# Reading a nanobody interface, mutation by mutation

The surface this nanobody covers consists mostly of loops, with a few strand residues and the end of the target chain. It belongs to an HTH HARE-type domain-containing protein from Clupeocephala.

Target sequence: MKDKQKRKKERTWAEAARMVLENFSDAPMTPKQILHVIQTKGLKEMRGTAPLACLVTMLHSQVRGDRVKNSIFFKLPGRMSLFTLKVL

Starting nanobody: EVQLVESGGGLVQPGGSLRLSCAASGFTSGIIYMGWFRQAPGQEREFVALIVPKTGITDYEDSAKGRFTISRDNAKNTVYLQMNSLKPEDTGVYFCAAAVASRVRRELKLYWGQGTQVTVSS

Co-folded model of the target and the binder:
């Protein structure tokens, strides 16, 4: 029986971003700020060559179209792409 | 709840300046951002600038950047919009807004002032 080491659980970008905004921030954050915390806290394994682009794409998919009504994310207006969680 | 009172609008020539003020009162502890939107006749209300009270981060729509400055007086819960180099296309009603986190609705709730007219005309 081999169970020497368990890999870290594979989290989605959405789950990792939620953990940051819920547990490690008390203000709206940019995707770059969110990614920094994901990386320093080890919340998601960095696969591929463009983690910021992946996070940005996921966040924008959550705040546009049909997903907006049921999303837990909110994007502030403006150009900095600041994100927070909806409360409740 | 939250009440917003705007002031500072008026008539100014192109190239001129105005300073808008917005005082927030009532329950202000849940404010996520405060900002300014503007509405020209026949147009939708458009974002102009915001400030995040907790961090001081500011953001602007493209045409305002470099000409407008949003700031906040922490002691008075007052937000200012300094508008320089005004152009005729800046004409409209400027509304102060505050976004407040709602515990009940899963959404941010926006509160609006009554608006102040800015007219840039020669």
């Amino acid at each position: 029986m081999k169970d020497k080491q368990k890999r870290k659980k594979e989290r989605t970008w959405a789950e990792a971003a939620r953990m940051v905004l819920e547990n490690f921030s008390d203000a709206p954050m940019t995707p770059k700020q969110i990614l920094h915390v994901i990386q320093t806290k080890g919340l998601k394994e960095m696969r591929g060559t463009a983690p910021l682009a992946c996070l940005v794409t996921m966040l924008h998919s959550q705040v546009r179209g049909d997903r907006v009504k049921n999303s837990i994310f909110f994007k502030l207006p403006g150009r900095m792409s600041l994100f927070t969680l909806k409360v409740l | 709840e939250v009440q917003l009172v705007e002031s500072g609008g008026g008539l100014v020539q192109p190239g001129g300046s105005l300073r808008l003020s917005c005082a927030a009162s009532g329950f202000t502890s849940g404010i996520i951002y405060m900002g300014w939107f503007r509405q020209a006749p026949g147009q939708e209300r458009e974002f102009v600038a915001l400030i995040v009270p907790k961090t001081g981060i500011t953001d602007y729509e493209d045409s305002a950047k470099g000409r407008f400055t949003i700031s906040r007086d922490n002691a008075k819960n007052t937000v200012y919009l300094q508008m320089n180099s005004l152009k005729p296309e800046d004409t409209g009603v400027y509304f102060c807004a505050a976004a407040v986190a709602s515990r009940v609705r899963r959404e941010l709730k926006l509160y609006w002032g009554q608006g102040t007219q800015v007219t840039v005309s020669s």

All structures and binding outcomes here are computed, and none comes from an experiment. Numbering runs sequentially along each chain, not by an antibody scheme; CDR1, CDR2 and CDR3 are the nanobody's binding loops. Each step mutates the working design, the best nanobody so far, and only improvements carry forward.

## Asp59Gly

In CDR2, Asp59 lies against the target's Gly78–Met80 loop and hydrogen-bonds to its backbone at Arg79 and Met80. What happens without this side chain?

Prediction: Computed binding goes down sharply, and no reliable binding arrangement emerges. The lost hydrogen bonds probably anchor CDR2.

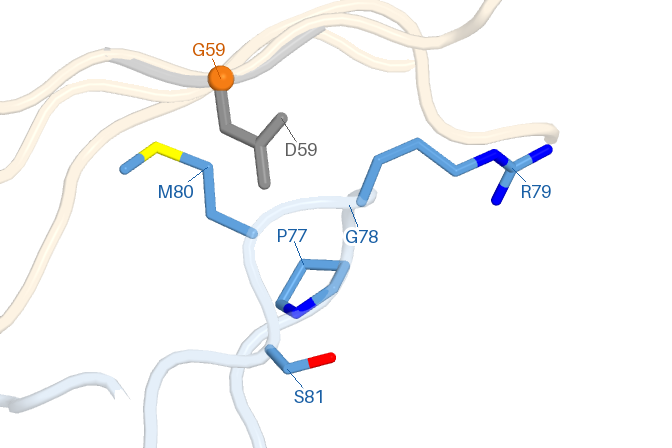
Asp59Gly overlaid on the earlier pose beside target Pro77–Ser81, with the old residue gray, the new orange and the target blue. In every panel, a dashed line is a polar contact in that particular model; the text follows the consensus of the predictions, so the two can differ.

## Arg103Trp

Arg103 in CDR3 rests on target Leu88. How does an aromatic replacement fare?

Prediction: The mutation is predicted to be neutral. Tryptophan touches both target Val87 and Leu88, so extra contact alone does not seem sufficient.

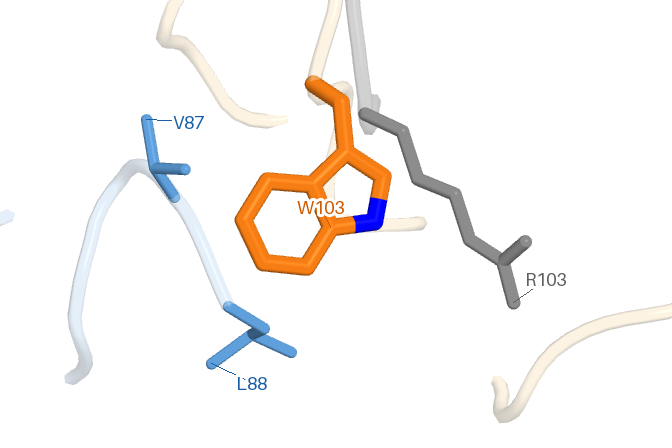
Arg103Trp beside target Val87 and Leu88.

## Thr55Tyr

Thr55 in CDR2 only grazes target Ala27. What does a much larger tyrosine do?

Prediction: This is a poorer predicted binder. Tyrosine packs against target Ala27, but accommodating the ring may cost more than that contact returns.

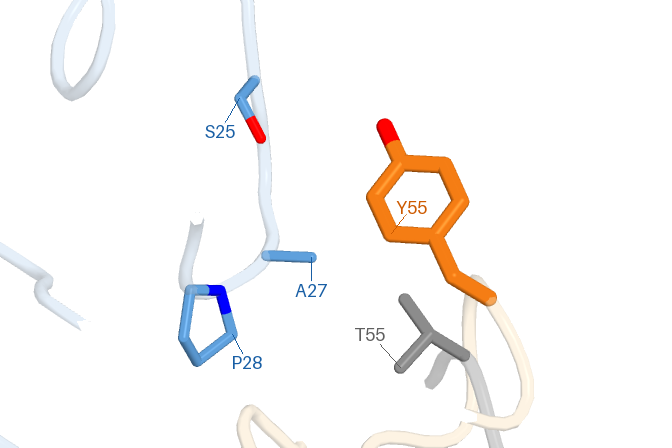
Thr55Tyr near target Ser25, Ala27 and Pro28.

## Thr55Ile

What if Thr55, at the edge of target Ala27, becomes isoleucine instead?

Prediction: Computed binding holds steady. Isoleucine meets target Ala27, while binder Lys65 comes near target Arg79; repulsion between these positive charges may offset the packing.

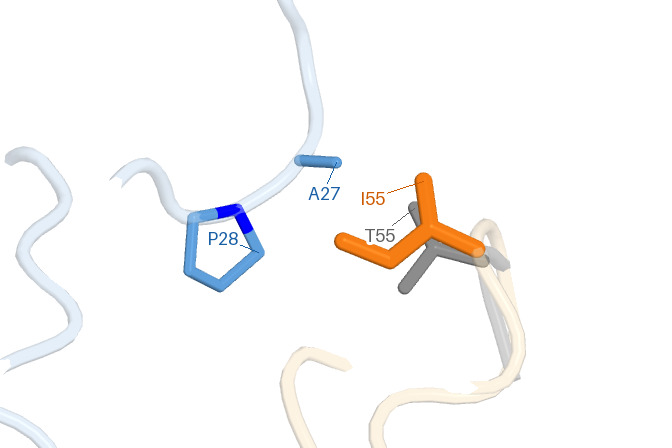
Thr55Ile beside target Ala27 and Pro28.

## Thr58Gly

Thr58 in CDR2 brushes target Met80. Does removing its side chain matter?

Prediction: Removal is predicted to be harmless. Glycine keeps the faint contact, suggesting that the threonine side chain contributes little.

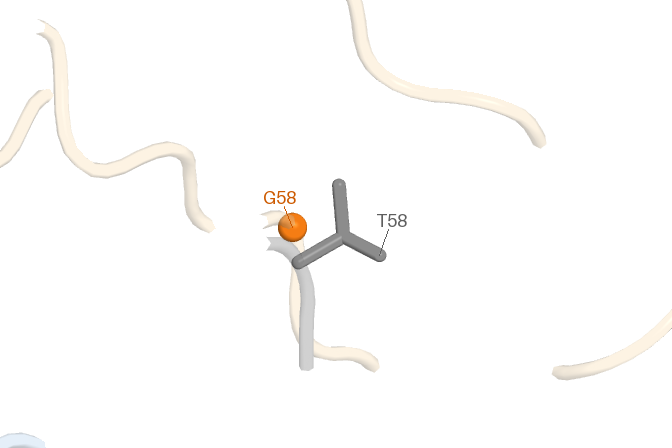
Thr58Gly, with no target residue near enough to show.

## Arg106Thr

Arg106 in CDR3 leans on target Leu88. What follows from a short, uncharged replacement?

Prediction: The expected effect is neutral. Threonine only skims target Lys86 and Val87, and binder Lys54 stops packing on target Ala27. Neither lost contact appears essential.

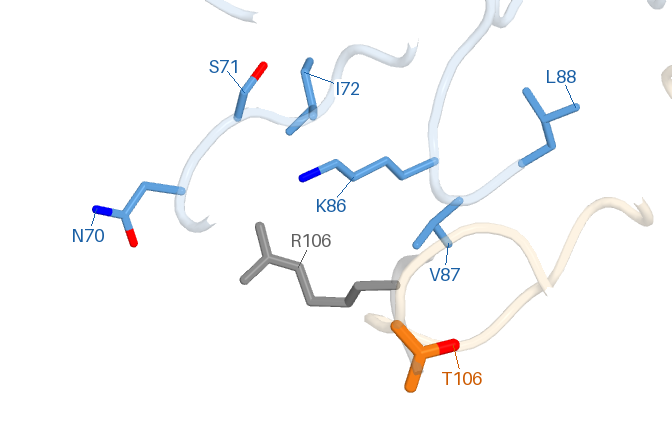
Arg106Thr with target Asn70–Ile72 and Lys86–Leu88.

## Tyr33Leu

Tyr33 in CDR1 sits against target Leu76 and Pro77. How does leucine compare on this nonpolar patch?

Prediction: It is predicted to be strongly deleterious, and the nanobody cannot be placed with confidence. Aromatic rings often pair well with proline, and leucine probably cannot reproduce that broad, flat contact.

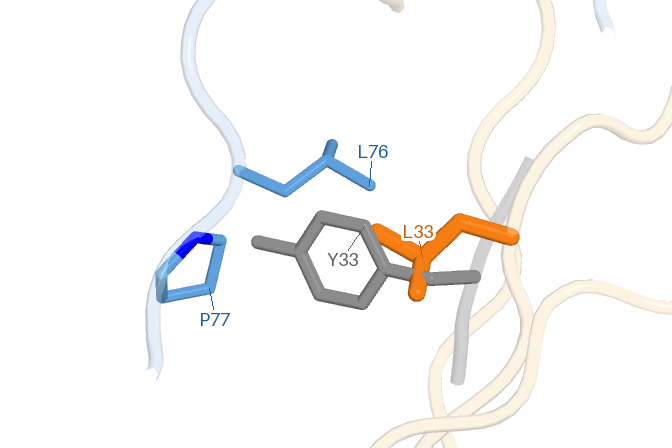
Tyr33Leu beside target Leu76 and Pro77.

## Ala99Leu

Ala99 in CDR3 has no consistent contact with the target. What does a longer nonpolar side chain change?

Prediction: Computed binding goes up, and Ala99Leu enters the working design. Leucine reaches target Phe74, while binder Leu108 gains contact with target Lys86. Shielding more of the phenylalanine from water is a likely reason.

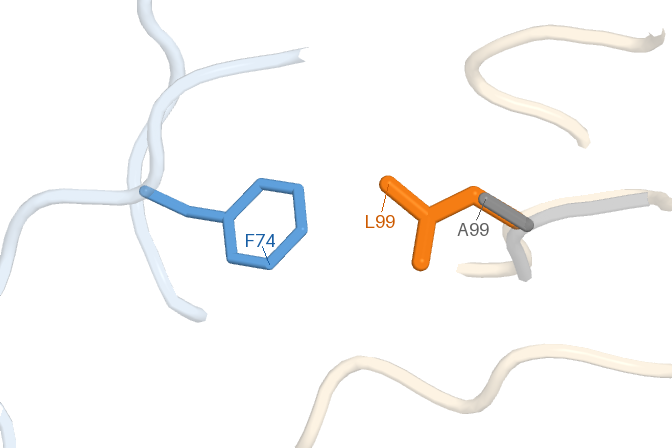
Ala99Leu beside target Phe74.

## Asp59Met

Binder Asp59 now packs against target Gly78 and Met80, still bonding to that loop's backbone. How does flexible, nonpolar methionine do?

Prediction: The mutation is predicted to be harmful. The nanobody shifts, putting methionine against target Pro28 and Leu82. Binder Tyr33 leaves target Leu76 and Pro77 for Ala27, Pro28 and a hydrogen bond to Thr84. Without aspartate's bonds, the nanobody apparently settles into a less favorable arrangement.

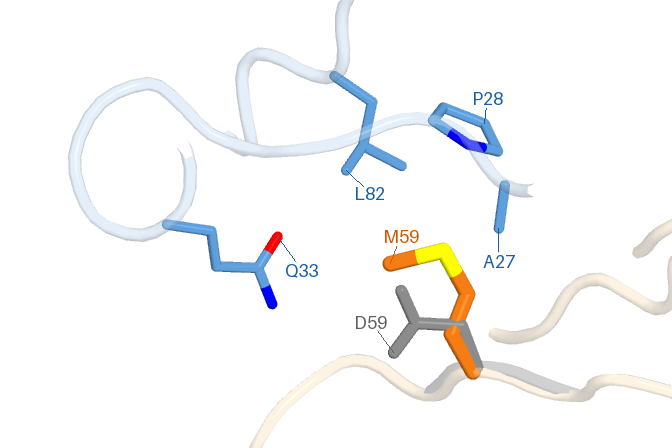
Asp59Met near target Ala27, Pro28, Gln33 and Leu82, with the previous binder overlaid on the new pose.

## Asp59Tyr

Tyrosine offers a hydroxyl on a ring. What happens when it replaces Asp59, which bonds to the backbone of target Arg79 and Met80?

Prediction: The variant is a far poorer predicted binder, with no dependable pose. Together with glycine and methionine, this suggests that the loop needs a compact hydrogen-bond acceptor.

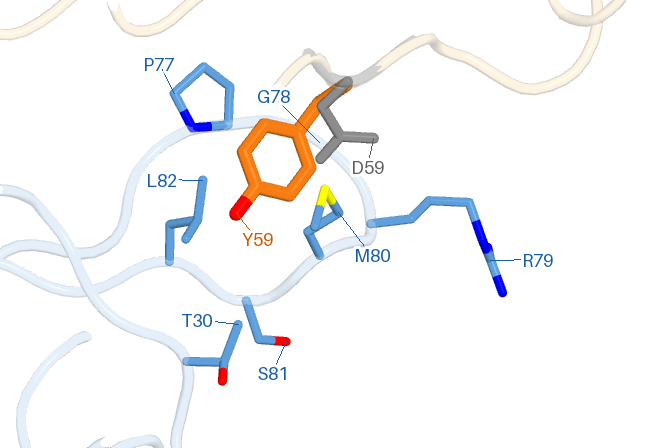
Asp59Tyr overlaid on the earlier pose, near target Thr30 and Pro77–Leu82.

## Ile57Asp

Ile57 in CDR2 contacts target Met80. What is the effect of a negative charge here?

Prediction: Computed binding hardly moves. Aspartate retains the contact, though binder Arg106 loses its packing against target Leu88. The position may be exposed enough to tolerate charge.

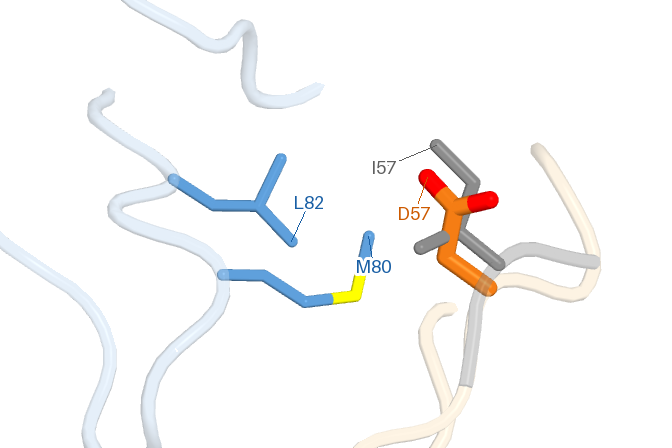
Ile57Asp beside target Met80 and Leu82.

## Ala101Arg

Ala101 in CDR3 just reaches target Val87. How does a long, positively charged side chain fare?

Prediction: It is predicted to be beneficial, and Ala101Arg joins Ala99Leu in the working design. Arginine hydrogen-bonds to target Thr84 and the Leu85 backbone, and rests against Leu88. Binder Arg106 and Leu108 gain backbone-to-backbone bonds with target Leu88 and Lys86, respectively, while binder Glu107 meets target Val87. Arginine seems to help align CDR3 with the target's tail.

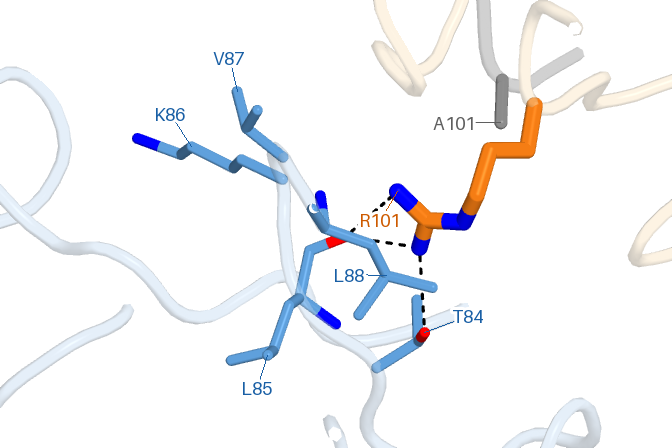
Ala101Arg along target Thr84–Leu88.

## Lys54Ser

Lys54 in CDR2 forms a salt bridge with target Asp26. What does small, uncharged serine change?

Prediction: The swap is predicted to be harmless. The bridge disappears, leaving a glancing contact with target Ala27. Exposed salt bridges often add little because water competes for both charges, which may apply here.

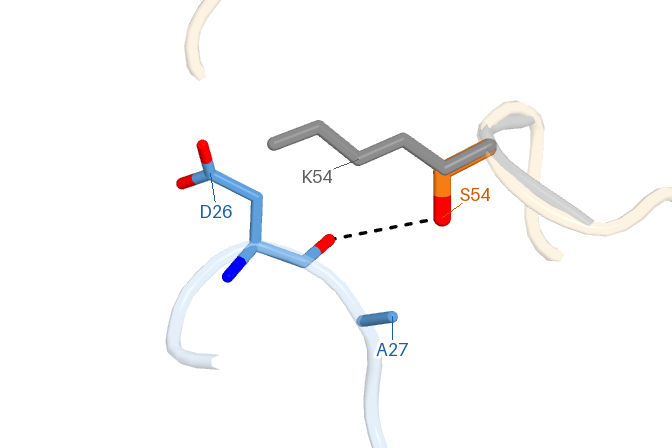
Lys54Ser near target Asp26 and Ala27.

## Leu50Tyr

Leu50 in CDR2 shares target Leu76 and Pro77 with binder Tyr33. What does a second tyrosine do there?

Prediction: Computed binding goes down steeply. The new ring meets target Gly78 and Leu82 instead. Binder Tyr33 and Phe37 gain interactions with target Pro77, but binder Phe47, Ile57 and Asp59 each lose packing. The added bulk probably disrupts a close fit.

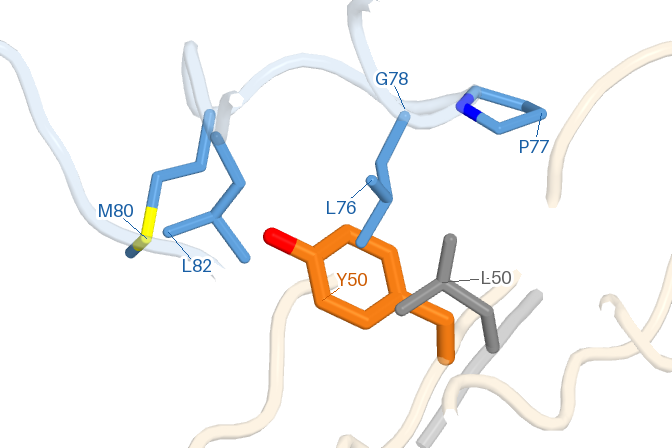
Leu50Tyr with target Leu76–Gly78, Met80 and Leu82.

## Arg101Lys

Binder Arg101 bonds to target Thr84 and Leu85 and touches Leu88. How does lysine, with the same charge, compare?

Prediction: Lysine makes a poorer predicted binder. It only grazes target Thr84, and binder Arg106 loses its hold on target Leu88. Arginine's reach and branched hydrogen-bonding tip probably supply what charge alone cannot.

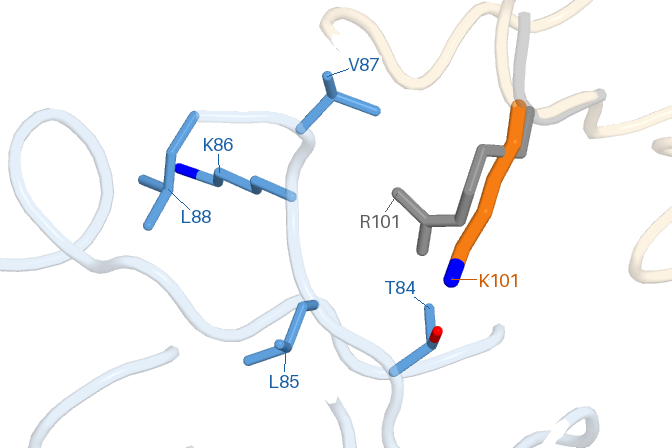
Arg101Lys along target Thr84–Leu88.

## Lys109Tyr

Lys109 in CDR3 makes no lasting target contact. What happens with tyrosine?

Prediction: The mutation is predicted to be neutral. Tyrosine finds no steady partner either, so this position likely lies outside the interface.

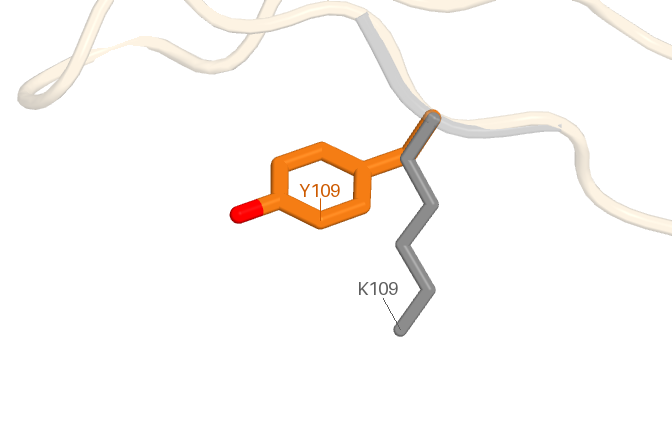
Lys109Tyr, with no target residue within drawing range.

## Arg101Trp

What if tryptophan, also large and a hydrogen-bond donor, replaces Arg101 against target Thr84, Leu85 and Leu88?

Prediction: It is predicted to be very harmful. The ring covers target Lys86, Val87 and Leu88, but arginine's hydrogen bonds vanish, as does the bond from binder Arg106 to target Leu88. Packing apparently cannot replace this network.

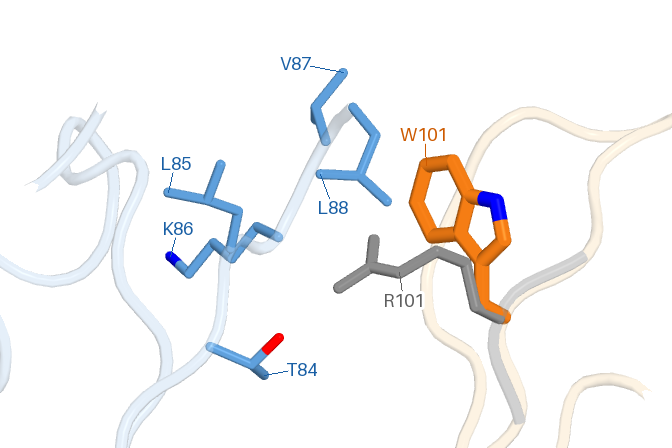
Arg101Trp along target Thr84–Leu88.

## Tyr33Glu

Binder Tyr33 still lies on target Leu76 and Pro77. How does glutamate fare?

Prediction: This is a much poorer predicted binder. Glutamate keeps target Leu76 but loses Pro77, although binder Arg101 gains a bond to the target's Lys86 backbone. As with leucine, the missing ring is the likely cause, and charge on a nonpolar patch may add a cost.

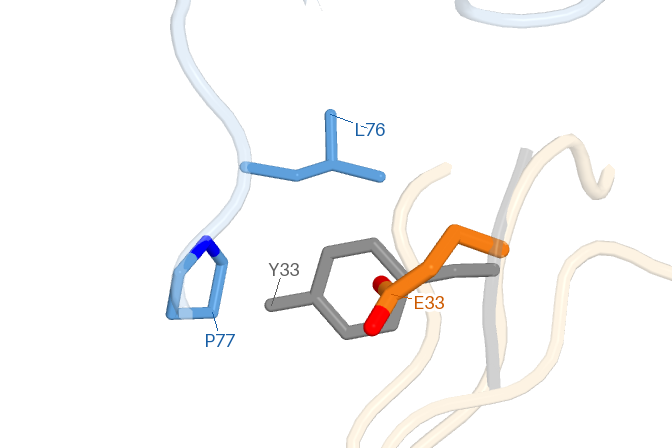
Tyr33Glu beside target Leu76 and Pro77.

## Thr58Phe

Binder Thr58 remains in light contact with target Met80. What does a phenyl ring change?

Prediction: Computed binding stays about level. Phenylalanine also only brushes that methionine, while binder Lys54 loses packing against target Asp26. With glycine tolerated too, this side chain probably points away from the interface.

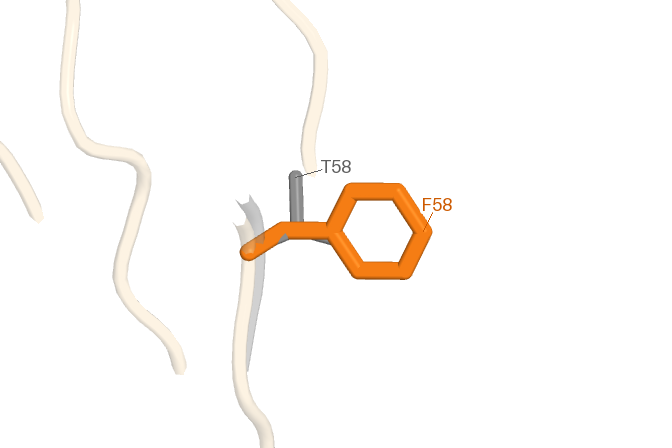
Thr58Phe, with no target residue close enough to appear.

## Ala99Leu+Ala101Arg

The best design of the series carries Ala99Leu+Ala101Arg. It is a far better predicted binder than the start, and its interface is modelled with confidence.

Final nanobody: EVQLVESGGGLVQPGGSLRLSCAASGFTSGIIYMGWFRQAPGQEREFVALIVPKTGITDYEDSAKGRFTISRDNAKNTVYLQMNSLKPEDTGVYFCAALVRSRVRRELKLYWGQGTQVTVSS

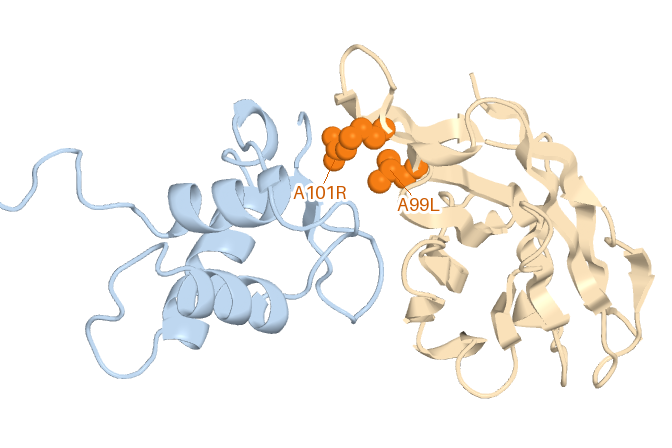
The final complex, with the target pale blue, the nanobody pale orange and the Ala99Leu+Ala101Arg side chains as orange spheres.

## What this target wants from a binder

Against target Leu76 and Pro77, the predictions favor the binder's aromatic Tyr33 beside the smaller, nonpolar Leu50. For the backbone of target Arg79 and Met80, they favor the short hydrogen-bond acceptor Asp59. In CDR3, they favor nonpolar Leu99 on target Phe74, and Arg101 bonding to target Thr84 and Leu85 as the binder's backbone pairs with the target's tail.

They argue against losing the ring at binder position 33, enlarging position 50 to tyrosine, or trading the hydrogen bonds at 59 and 101 for bulk or charge alone. Binder position 55 accepts isoleucine, but tyrosine is disfavored. Binder positions 54, 57, 58, 103, 106 and 109 tolerate the replacements tried, without a predicted gain.